Designing a nanobody against the chaperone modulatory protein CbpM

The nanobody covers a mostly helical surface of CbpM from Alphaproteobacteria, where nonpolar side chains lie among acidic and basic ones. All structures and changes in binding described here come from computation, not experiment.

Target sequence: MTDRYTEDQAVAAIARLTRTRITAFVEAEVVTPERSETGYMFRQIDLARMELLCELCEEFGLADDALGVVIGLIDQMHGLRGELRAVLAAIENEPAEVRARIAFALRAARNS

Starting nanobody: EVQLVESGGGLVQAGGSLRLSCVASGIPLSVLYNAWYRQPPGNERDWVATILLRGTNYADSVKGRFTVSRDNAKNTLYLQMNSLEPEDTATYYCWDFFEEIWGQGTLVTVSS

In silico complex, binder last:
Amino acid sequence: MTDRYTEDQAVAAIARLTRTRITAFVEAEVVTPERSETGYMFRQIDLARMELLCELCEEFGLADDALGVVIGLIDQMHGLRGELRAVLAAIENEPAEVRARIAFALRAARNS
Amino acid sequence: EVQLVESGGGLVQAGGSLRLSCVASGIPLSVLYNAWYRQPPGNERDWVATILLRGTNYADSVKGRFTVSRDNAKNTLYLQMNSLEPEDTATYYCWDFFEEIWGQGTLVTVSS
Repeated sequence: MTDRYTEDQAVAAIARLTRTRITAFVEAEVVTPERSETGYMFRQIDLARMELLCELCEEFGLADDALGVVIGLIDQMHGLRGELRAVLAAIENEPAEVRARIAFALRAARNS
Repeated sequence: EVQLVESGGGLVQAGGSLRLSCVASGIPLSVLYNAWYRQPPGNERDWVATILLRGTNYADSVKGRFTVSRDNAKNTLYLQMNSLEPEDTATYYCWDFFEEIWGQGTLVTVSS
């Protein structure tokens, strides 16, 4: 299973993506692919971000500065989810009675 | 625990139809971006279809035959596959944008 894609593979997979658009996305720092001897290597999330950016430009008419804001908000969401996963992992390491008290407190907080 | 579970695969004759489902648990599906990929036996994983807020995109090889859809109330992504060909034989995967995870896959075999 491949988790890395070349620039050629990205252009083939994303209908509205061109090499010119890739350069613009990288220069604007809305995607940060790895560099290799033959060019950029993209992760699956990079392909998804570029496909989403193409839709935002083409279908919604968002300008470049608005795209940066949207990507910044998406990055904050990824960060918050990462922090939540770390907290949940720490809770899973606790004894059952501690986990039960936390679950009870969470239900109480949600009901107030 | 965050999981994606694909289902609906099986053996079908050429010209037949199948509908695949991908159910997300532990998270809501993102309305921004959902995608199907497939991995033919002995080959790399290929993009199949994407559903975004407004639009859908399809690989040229499946355009007109496959339809991606989403039911947010059921937290489920669908792939309707019509006019199946032996070349469509693959394990089909869905991918989650925010968690950056794959499901376990569902095998589709198209016999001539």

Residues are numbered sequentially along each chain, without an antibody numbering scheme. Every change is made in the binder, and each variant is compared with the baseline, the best design so far.

1. What does F97Y/E100Q in CDR3 do? Prediction: Affinity is essentially unchanged, and the starting design remains the baseline. Like the phenylalanine, Tyr97 lies against target Ile45, Ala48 and Arg49, but it loses target Ile74, and its hydroxyl makes no hydrogen bond to the target. Gln100 keeps the glutamate's contact with target Ile45.

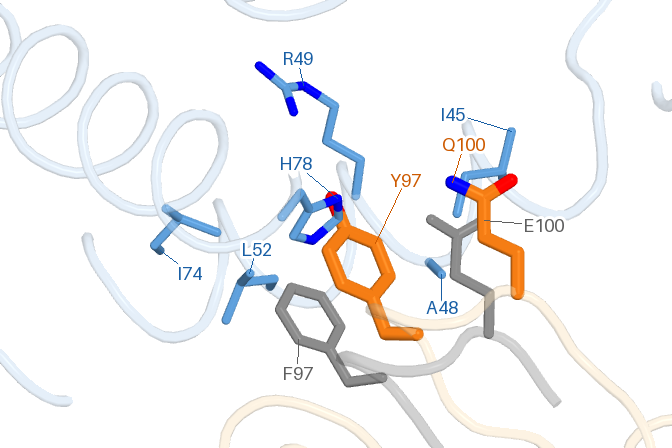
F97Y/E100Q near target Ile45, Ala48, Arg49 and Ile74, with old side chains gray, new ones orange and target residues blue. In every panel, a dashed line is a polar contact in that particular model; the text counts only contacts that most of the models share.

2. How does F98M/E99D/E100Q in CDR3 fare? Prediction: It is a far better predicted binder and becomes the baseline. Met98 preserves the ring's contacts with target Met77, His78 and Arg81. The shorter Asp99 retains the salt bridges to target Arg81 and Arg85 and now packs against both, while Gln100 adds target His78. A snugger fit is plausible, but no single change can take the credit.

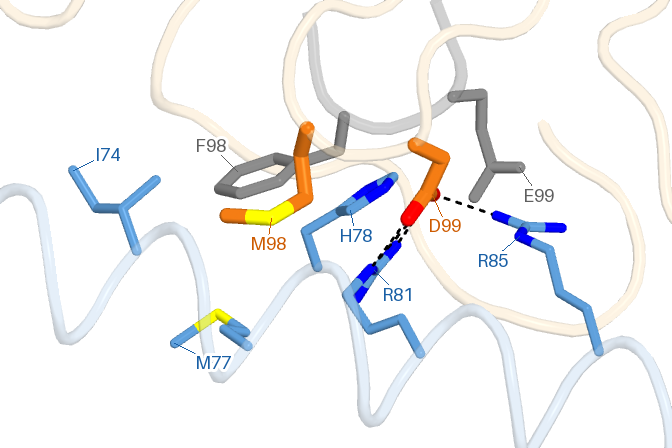
F98M/E99D beside target Met77, His78, Arg81 and Arg85.

3. What follows from I27F/L32V in CDR1? Prediction: The changes are computed to be about neutral, and the baseline stands. Phe27 keeps target Leu84 and Leu88 but trades Arg85 for Arg81. The smaller Val32 touches target Leu52 instead of Ile74. Contacts are exchanged with no evident net benefit.

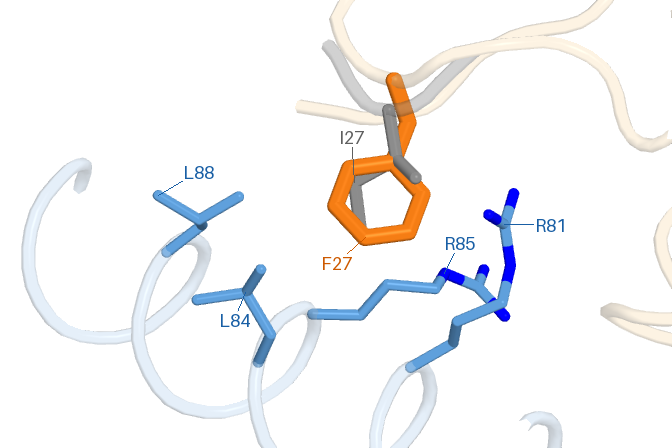
I27F beside target Arg81, Leu84, Arg85 and Leu88.

4. How does CDR2 respond to L52V/L53K/G55T? Prediction: Predicted affinity decreases sharply, so the baseline stays. Val52 keeps target Glu55 but no longer reaches target Glu51 or Leu52. Lys53 only grazes target Phe60, where leucine offered a nonpolar partner. Although Thr55 hydrogen-bonds to target Glu55, the binder's unchanged Arg54 loses its hold on target Glu55, Glu59 and Phe60, suggesting that the loop is unseated.

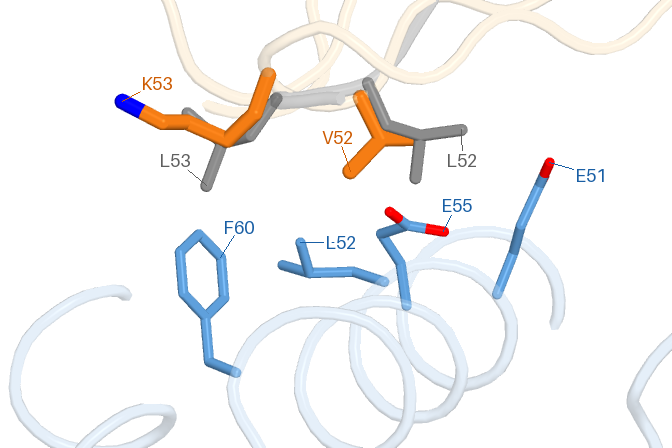
L52V/L53K near target Glu51, Leu52, Glu55 and Phe60.

5. What happens with L53H/R54Y/F97Y, spanning CDR2 and CDR3? Prediction: The variant is predicted to bind about as tightly as the baseline and is set aside. His53 preserves the leucine's contacts with target Glu55 and Phe60. Tyr54 rests on target Glu59 and Phe60 but lacks the arginine's hydrogen bond to the Glu59 backbone. Tyr97 gains a hydrogen bond to target Arg49, so gain and loss may cancel.

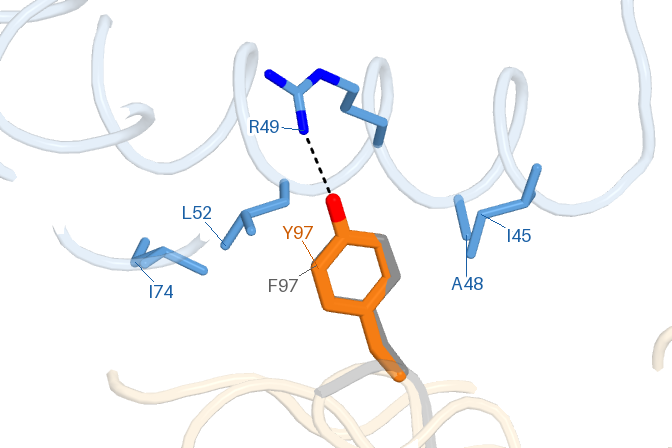
F97Y among target Ile45, Ala48, Arg49 and Leu52.

6. What is the effect of G55S/F97Y, in the same two loops? Prediction: Predicted affinity increases, and both changes enter the baseline. Glycine offered only a backbone hydrogen bond to target Glu55, whereas Ser55 adds side-chain bonds to Glu55 and target Arg16. Tyr97 keeps the ring's packing and bonds to target Arg49. The added hydroxyls probably help by pairing with charged neighbors, though neither is tested alone.

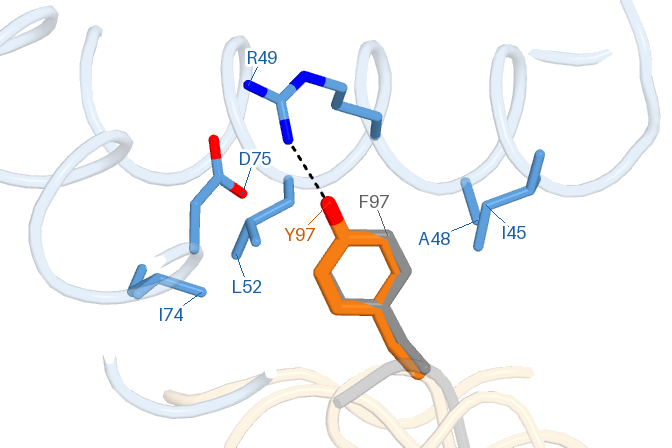
F97Y with target Ile45, Ala48, Arg49 and Leu52 around it.

7. How does L53I/R54V/M98T in CDR2 and CDR3 compare? Prediction: It is a poorer predicted binder and is dropped. Ile53 and Val54 still meet target Phe60, but valine cannot replace the arginine's bond to the target Glu59 backbone. Thr98 loses both target Met77 and the backbone hydrogen bond to target His78. These shorter side chains at 54 and 98 may lack the necessary reach.

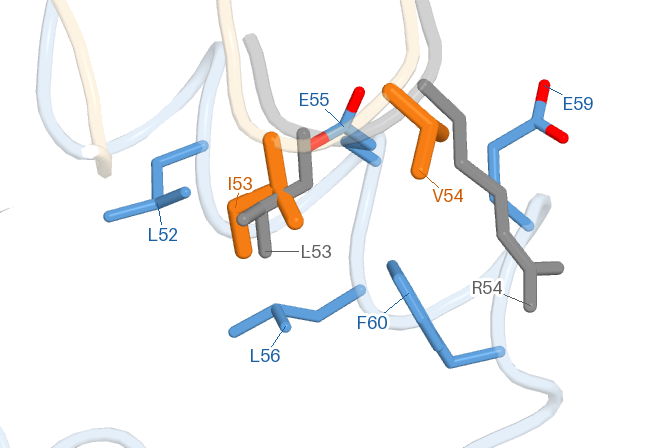
R54V/L53I near target Leu52, Glu55, Glu59 and Phe60.

8. What comes of I27Q/L52H/M98Y, one change in each CDR? Prediction: The combination is computed to be highly unfavorable, and the baseline holds. The old side chains packed against target residues including Leu84 and Leu88, Leu52, and Met77, respectively. More polar replacements may suit those patches badly, but the complex cannot be modelled reliably, so contacts cannot explain the result.

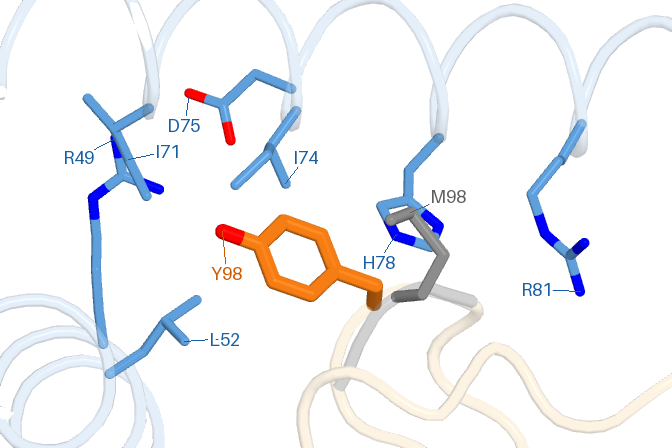
M98Y in the vicinity of target Ile74, His78 and Arg81.

9. What does S30I/N57F in CDR1 and CDR2 bring? Prediction: The variant is predicted to bind more weakly and is not kept. Ile30 packs against target Met77 and Arg81, where serine only brushed Arg81. Phe57 lies on target Glu55 but gives up the asparagine's hydrogen bond to target Glu51. Losing a polar partner for that carboxylate may outweigh the extra packing.

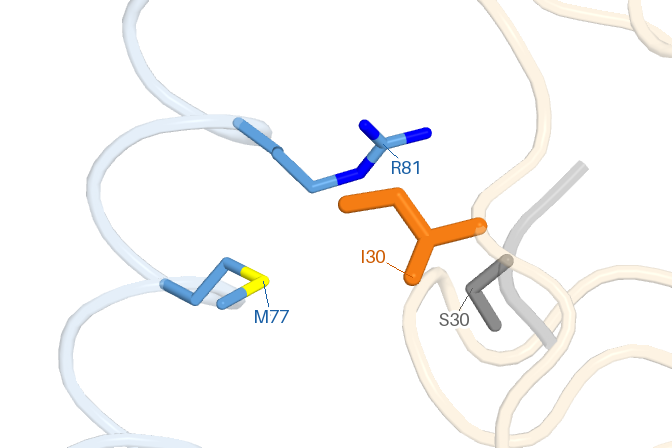
S30I beside target Met77 and Arg81.

10. What about S30W/R54W in CDR1 and CDR2? Prediction: Predicted affinity holds roughly steady, as does the baseline. Trp30 reaches target Met77 and Arg81. Trp54 spreads across target Leu52, Glu55, Leu56, Glu59 and Phe60, but the arginine's bond to the Glu59 backbone disappears, and the binder's Leu53 loses target Glu55 and Phe60. The large ring seems to gain ground at its neighbor's expense.

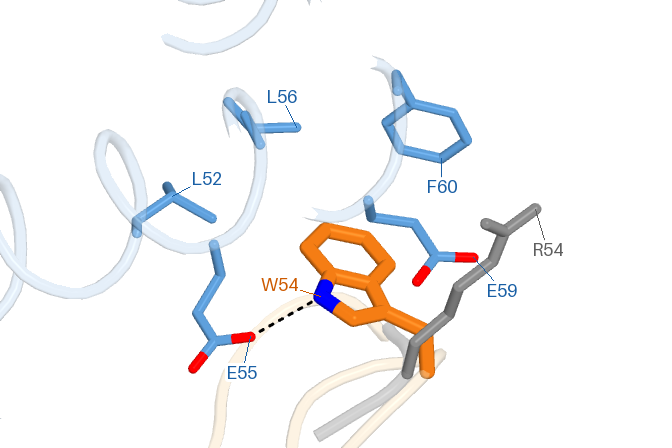
R54W against target Leu52, Glu55, Leu56, Glu59 and Phe60.

11. How does I27W/L52M in CDR1 and CDR2 perform? Prediction: It is predicted to bind more tightly and becomes the baseline. Trp27 keeps the isoleucine's contacts with target Leu84, Arg85 and Leu88 and adds Arg81, a broad ring plausibly suiting both leucines and arginine stems. Met52 touches the same residues as leucine did. The binder's Thr50 regains a hydrogen bond to target Glu51, while Ser55 loses its bond to target Arg16. Either change could be responsible.

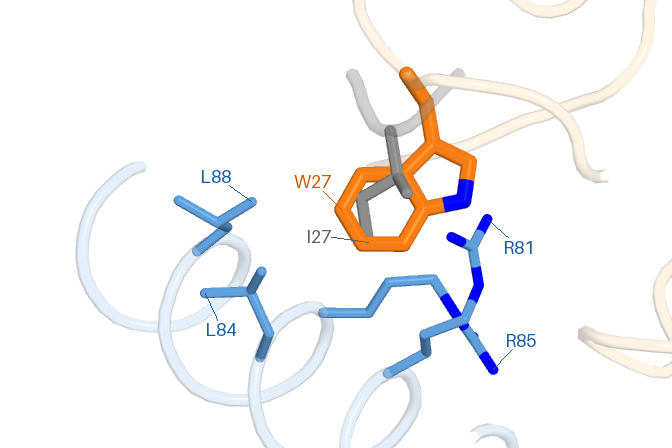
I27W against target Arg81, Leu84, Arg85 and Leu88.

12. Where does W27I/P28I/Q100D in CDR1 and CDR3 lead? Prediction: Predicted affinity decreases, and the baseline is retained. Ile27 touches target Arg81 and Arg85 but lets go of Leu84 and Leu88. Ile28 keeps the proline's backbone hydrogen bond to target Arg81, and Asp100 keeps target Ile45 but loses His78. Reduced packing is a likely cause.

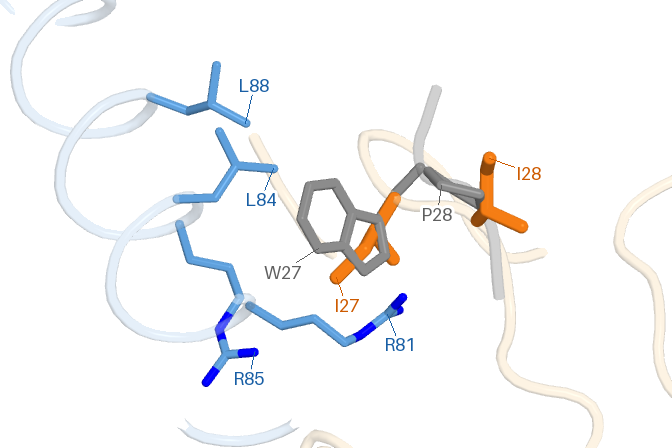
W27I/P28I near target Arg81, Leu84, Arg85 and Leu88.

13. What results from P28Q/W95L in CDR1 and CDR3? Prediction: This is a much poorer predicted binder and is discarded. Gln28 maintains the backbone hydrogen bond to target Arg81. Trp95 covered target Gln44, Ile45 and Ala48, whereas Leu95 makes no lasting contact with the target. The missing ring is the likelier explanation, although losing proline's rigidity could contribute.

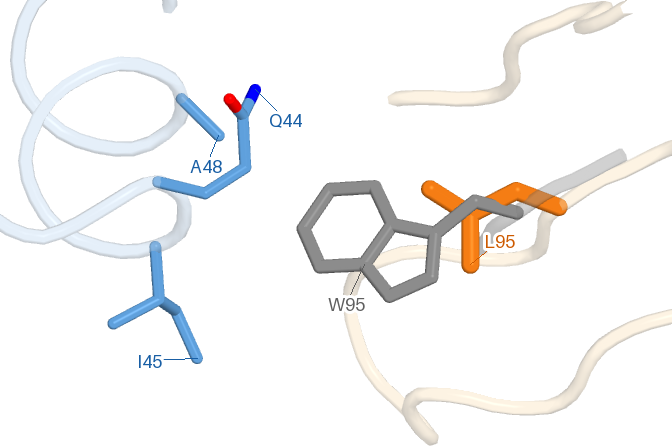
W95L near target Gln44, Ile45 and Ala48.

14. What does W27L/R54Y in CDR1 and CDR2 do? Prediction: The pair is computed to be unfavorable, so the baseline remains. Leu27 loses target Arg85, Tyr54 lacks the bond to the target Glu59 backbone, and the binder's Thr50 parts from target Glu51. Since Tyr54 appeared in the neutral variant 5, suspicion leans toward the smaller side chain at 27, though the backgrounds differ.

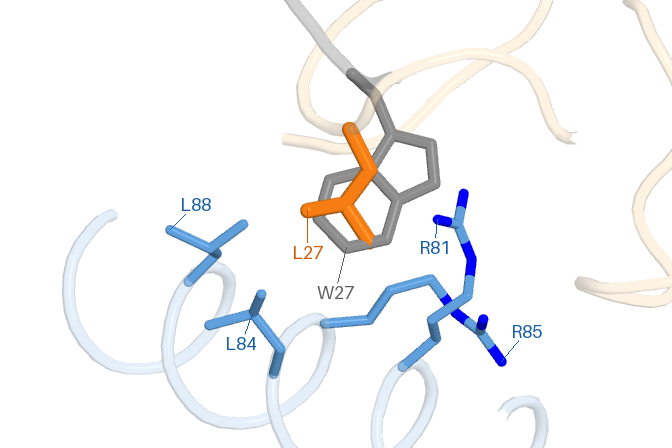
W27L beside target Arg81, Leu84, Arg85 and Leu88.

15. How does T50V/D99H in CDR2 and CDR3 turn out? Prediction: The variant is predicted to bind far more weakly and is not adopted. Val50 lacks the hydroxyl that bonded to target Glu51. His99 gives up the salt bridge to target Arg81 and only skims Arg81 and Arg85. Two charged target residues lose a partner, and the binder's Trp27 also slips off target Arg81 and Leu84.

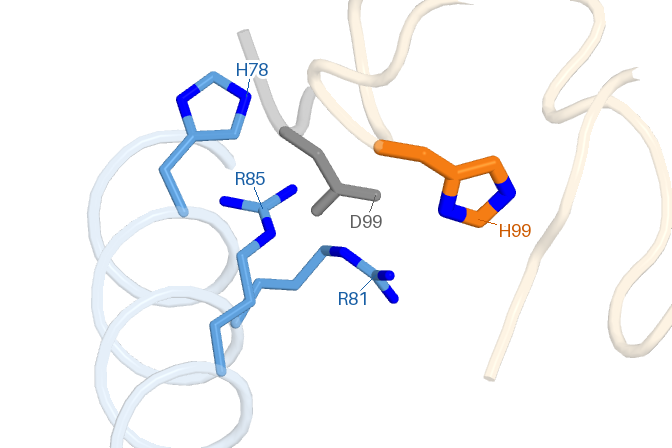
D99H near target His78, Arg81 and Arg85.

16. What is the outcome of R54F/D99N in CDR2 and CDR3? Prediction: Predicted affinity decreases steeply, leaving the baseline in place. Phe54 packs on target Glu55, Glu59 and Phe60 without the arginine's bond to the Glu59 backbone, and the binder's Leu53 loses Phe60. Asn99 resembles aspartate in shape but offers target Arg81 a hydrogen bond instead of a salt bridge. Alongside variant 15, this suggests that the charge at 99 matters, although neither variant isolates it.

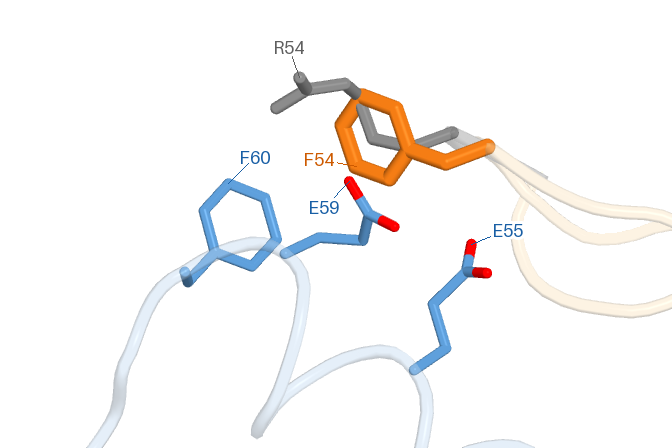
R54F beside target Glu55, Glu59 and Phe60.

The best design overall is variant 11, which carries I27W/L52M/G55S/F97Y/F98M/E99D/E100Q. It is a far better predicted binder than the starting nanobody, and its interface is modelled with confidence.

Final nanobody: EVQLVESGGGLVQAGGSLRLSCVASGWPLSVLYNAWYRQPPGNERDWVATIMLRSTNYADSVKGRFTVSRDNAKNTLYLQMNSLEPEDTATYYCWDYMDQIWGQGTLVTVSS

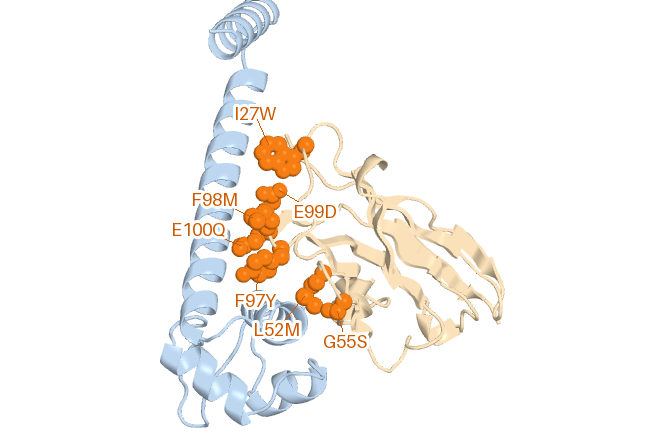
The whole final complex, with the target pale blue, the binder pale orange and side chains that differ from the start shown as orange spheres.

What does CbpM want from a binder? Because the changes come in groups, each preference is an inference. The predictions favor an acidic residue at binder position 99, facing target Arg81, and tryptophans at 27, over target Arg81, Leu84, Arg85 and Leu88, and at 95, over target Gln44, Ile45 and Ala48. In CDR3 they also favor Tyr97 bonding to target Arg49, Met98 reaching target Met77, and Gln100 touching target Ile45 and His78.

Elsewhere, they favor hydrogen-bond donors for the target's glutamates: binder Tyr33, Thr50 and Asn57 for Glu51, and Ser55 for Glu55. Methionine or leucine suits binder position 52, while Leu53 and Arg54 cover target Phe60, with some aromatic replacements tolerated in combination.

The predictions argue against removing the charge at 99, shrinking the side chains at 27, 52, 95 or 98, and placing nonpolar groups at 50 or 57. Extra bulk at 30 adds contact but brings no predicted gain in the combinations tried.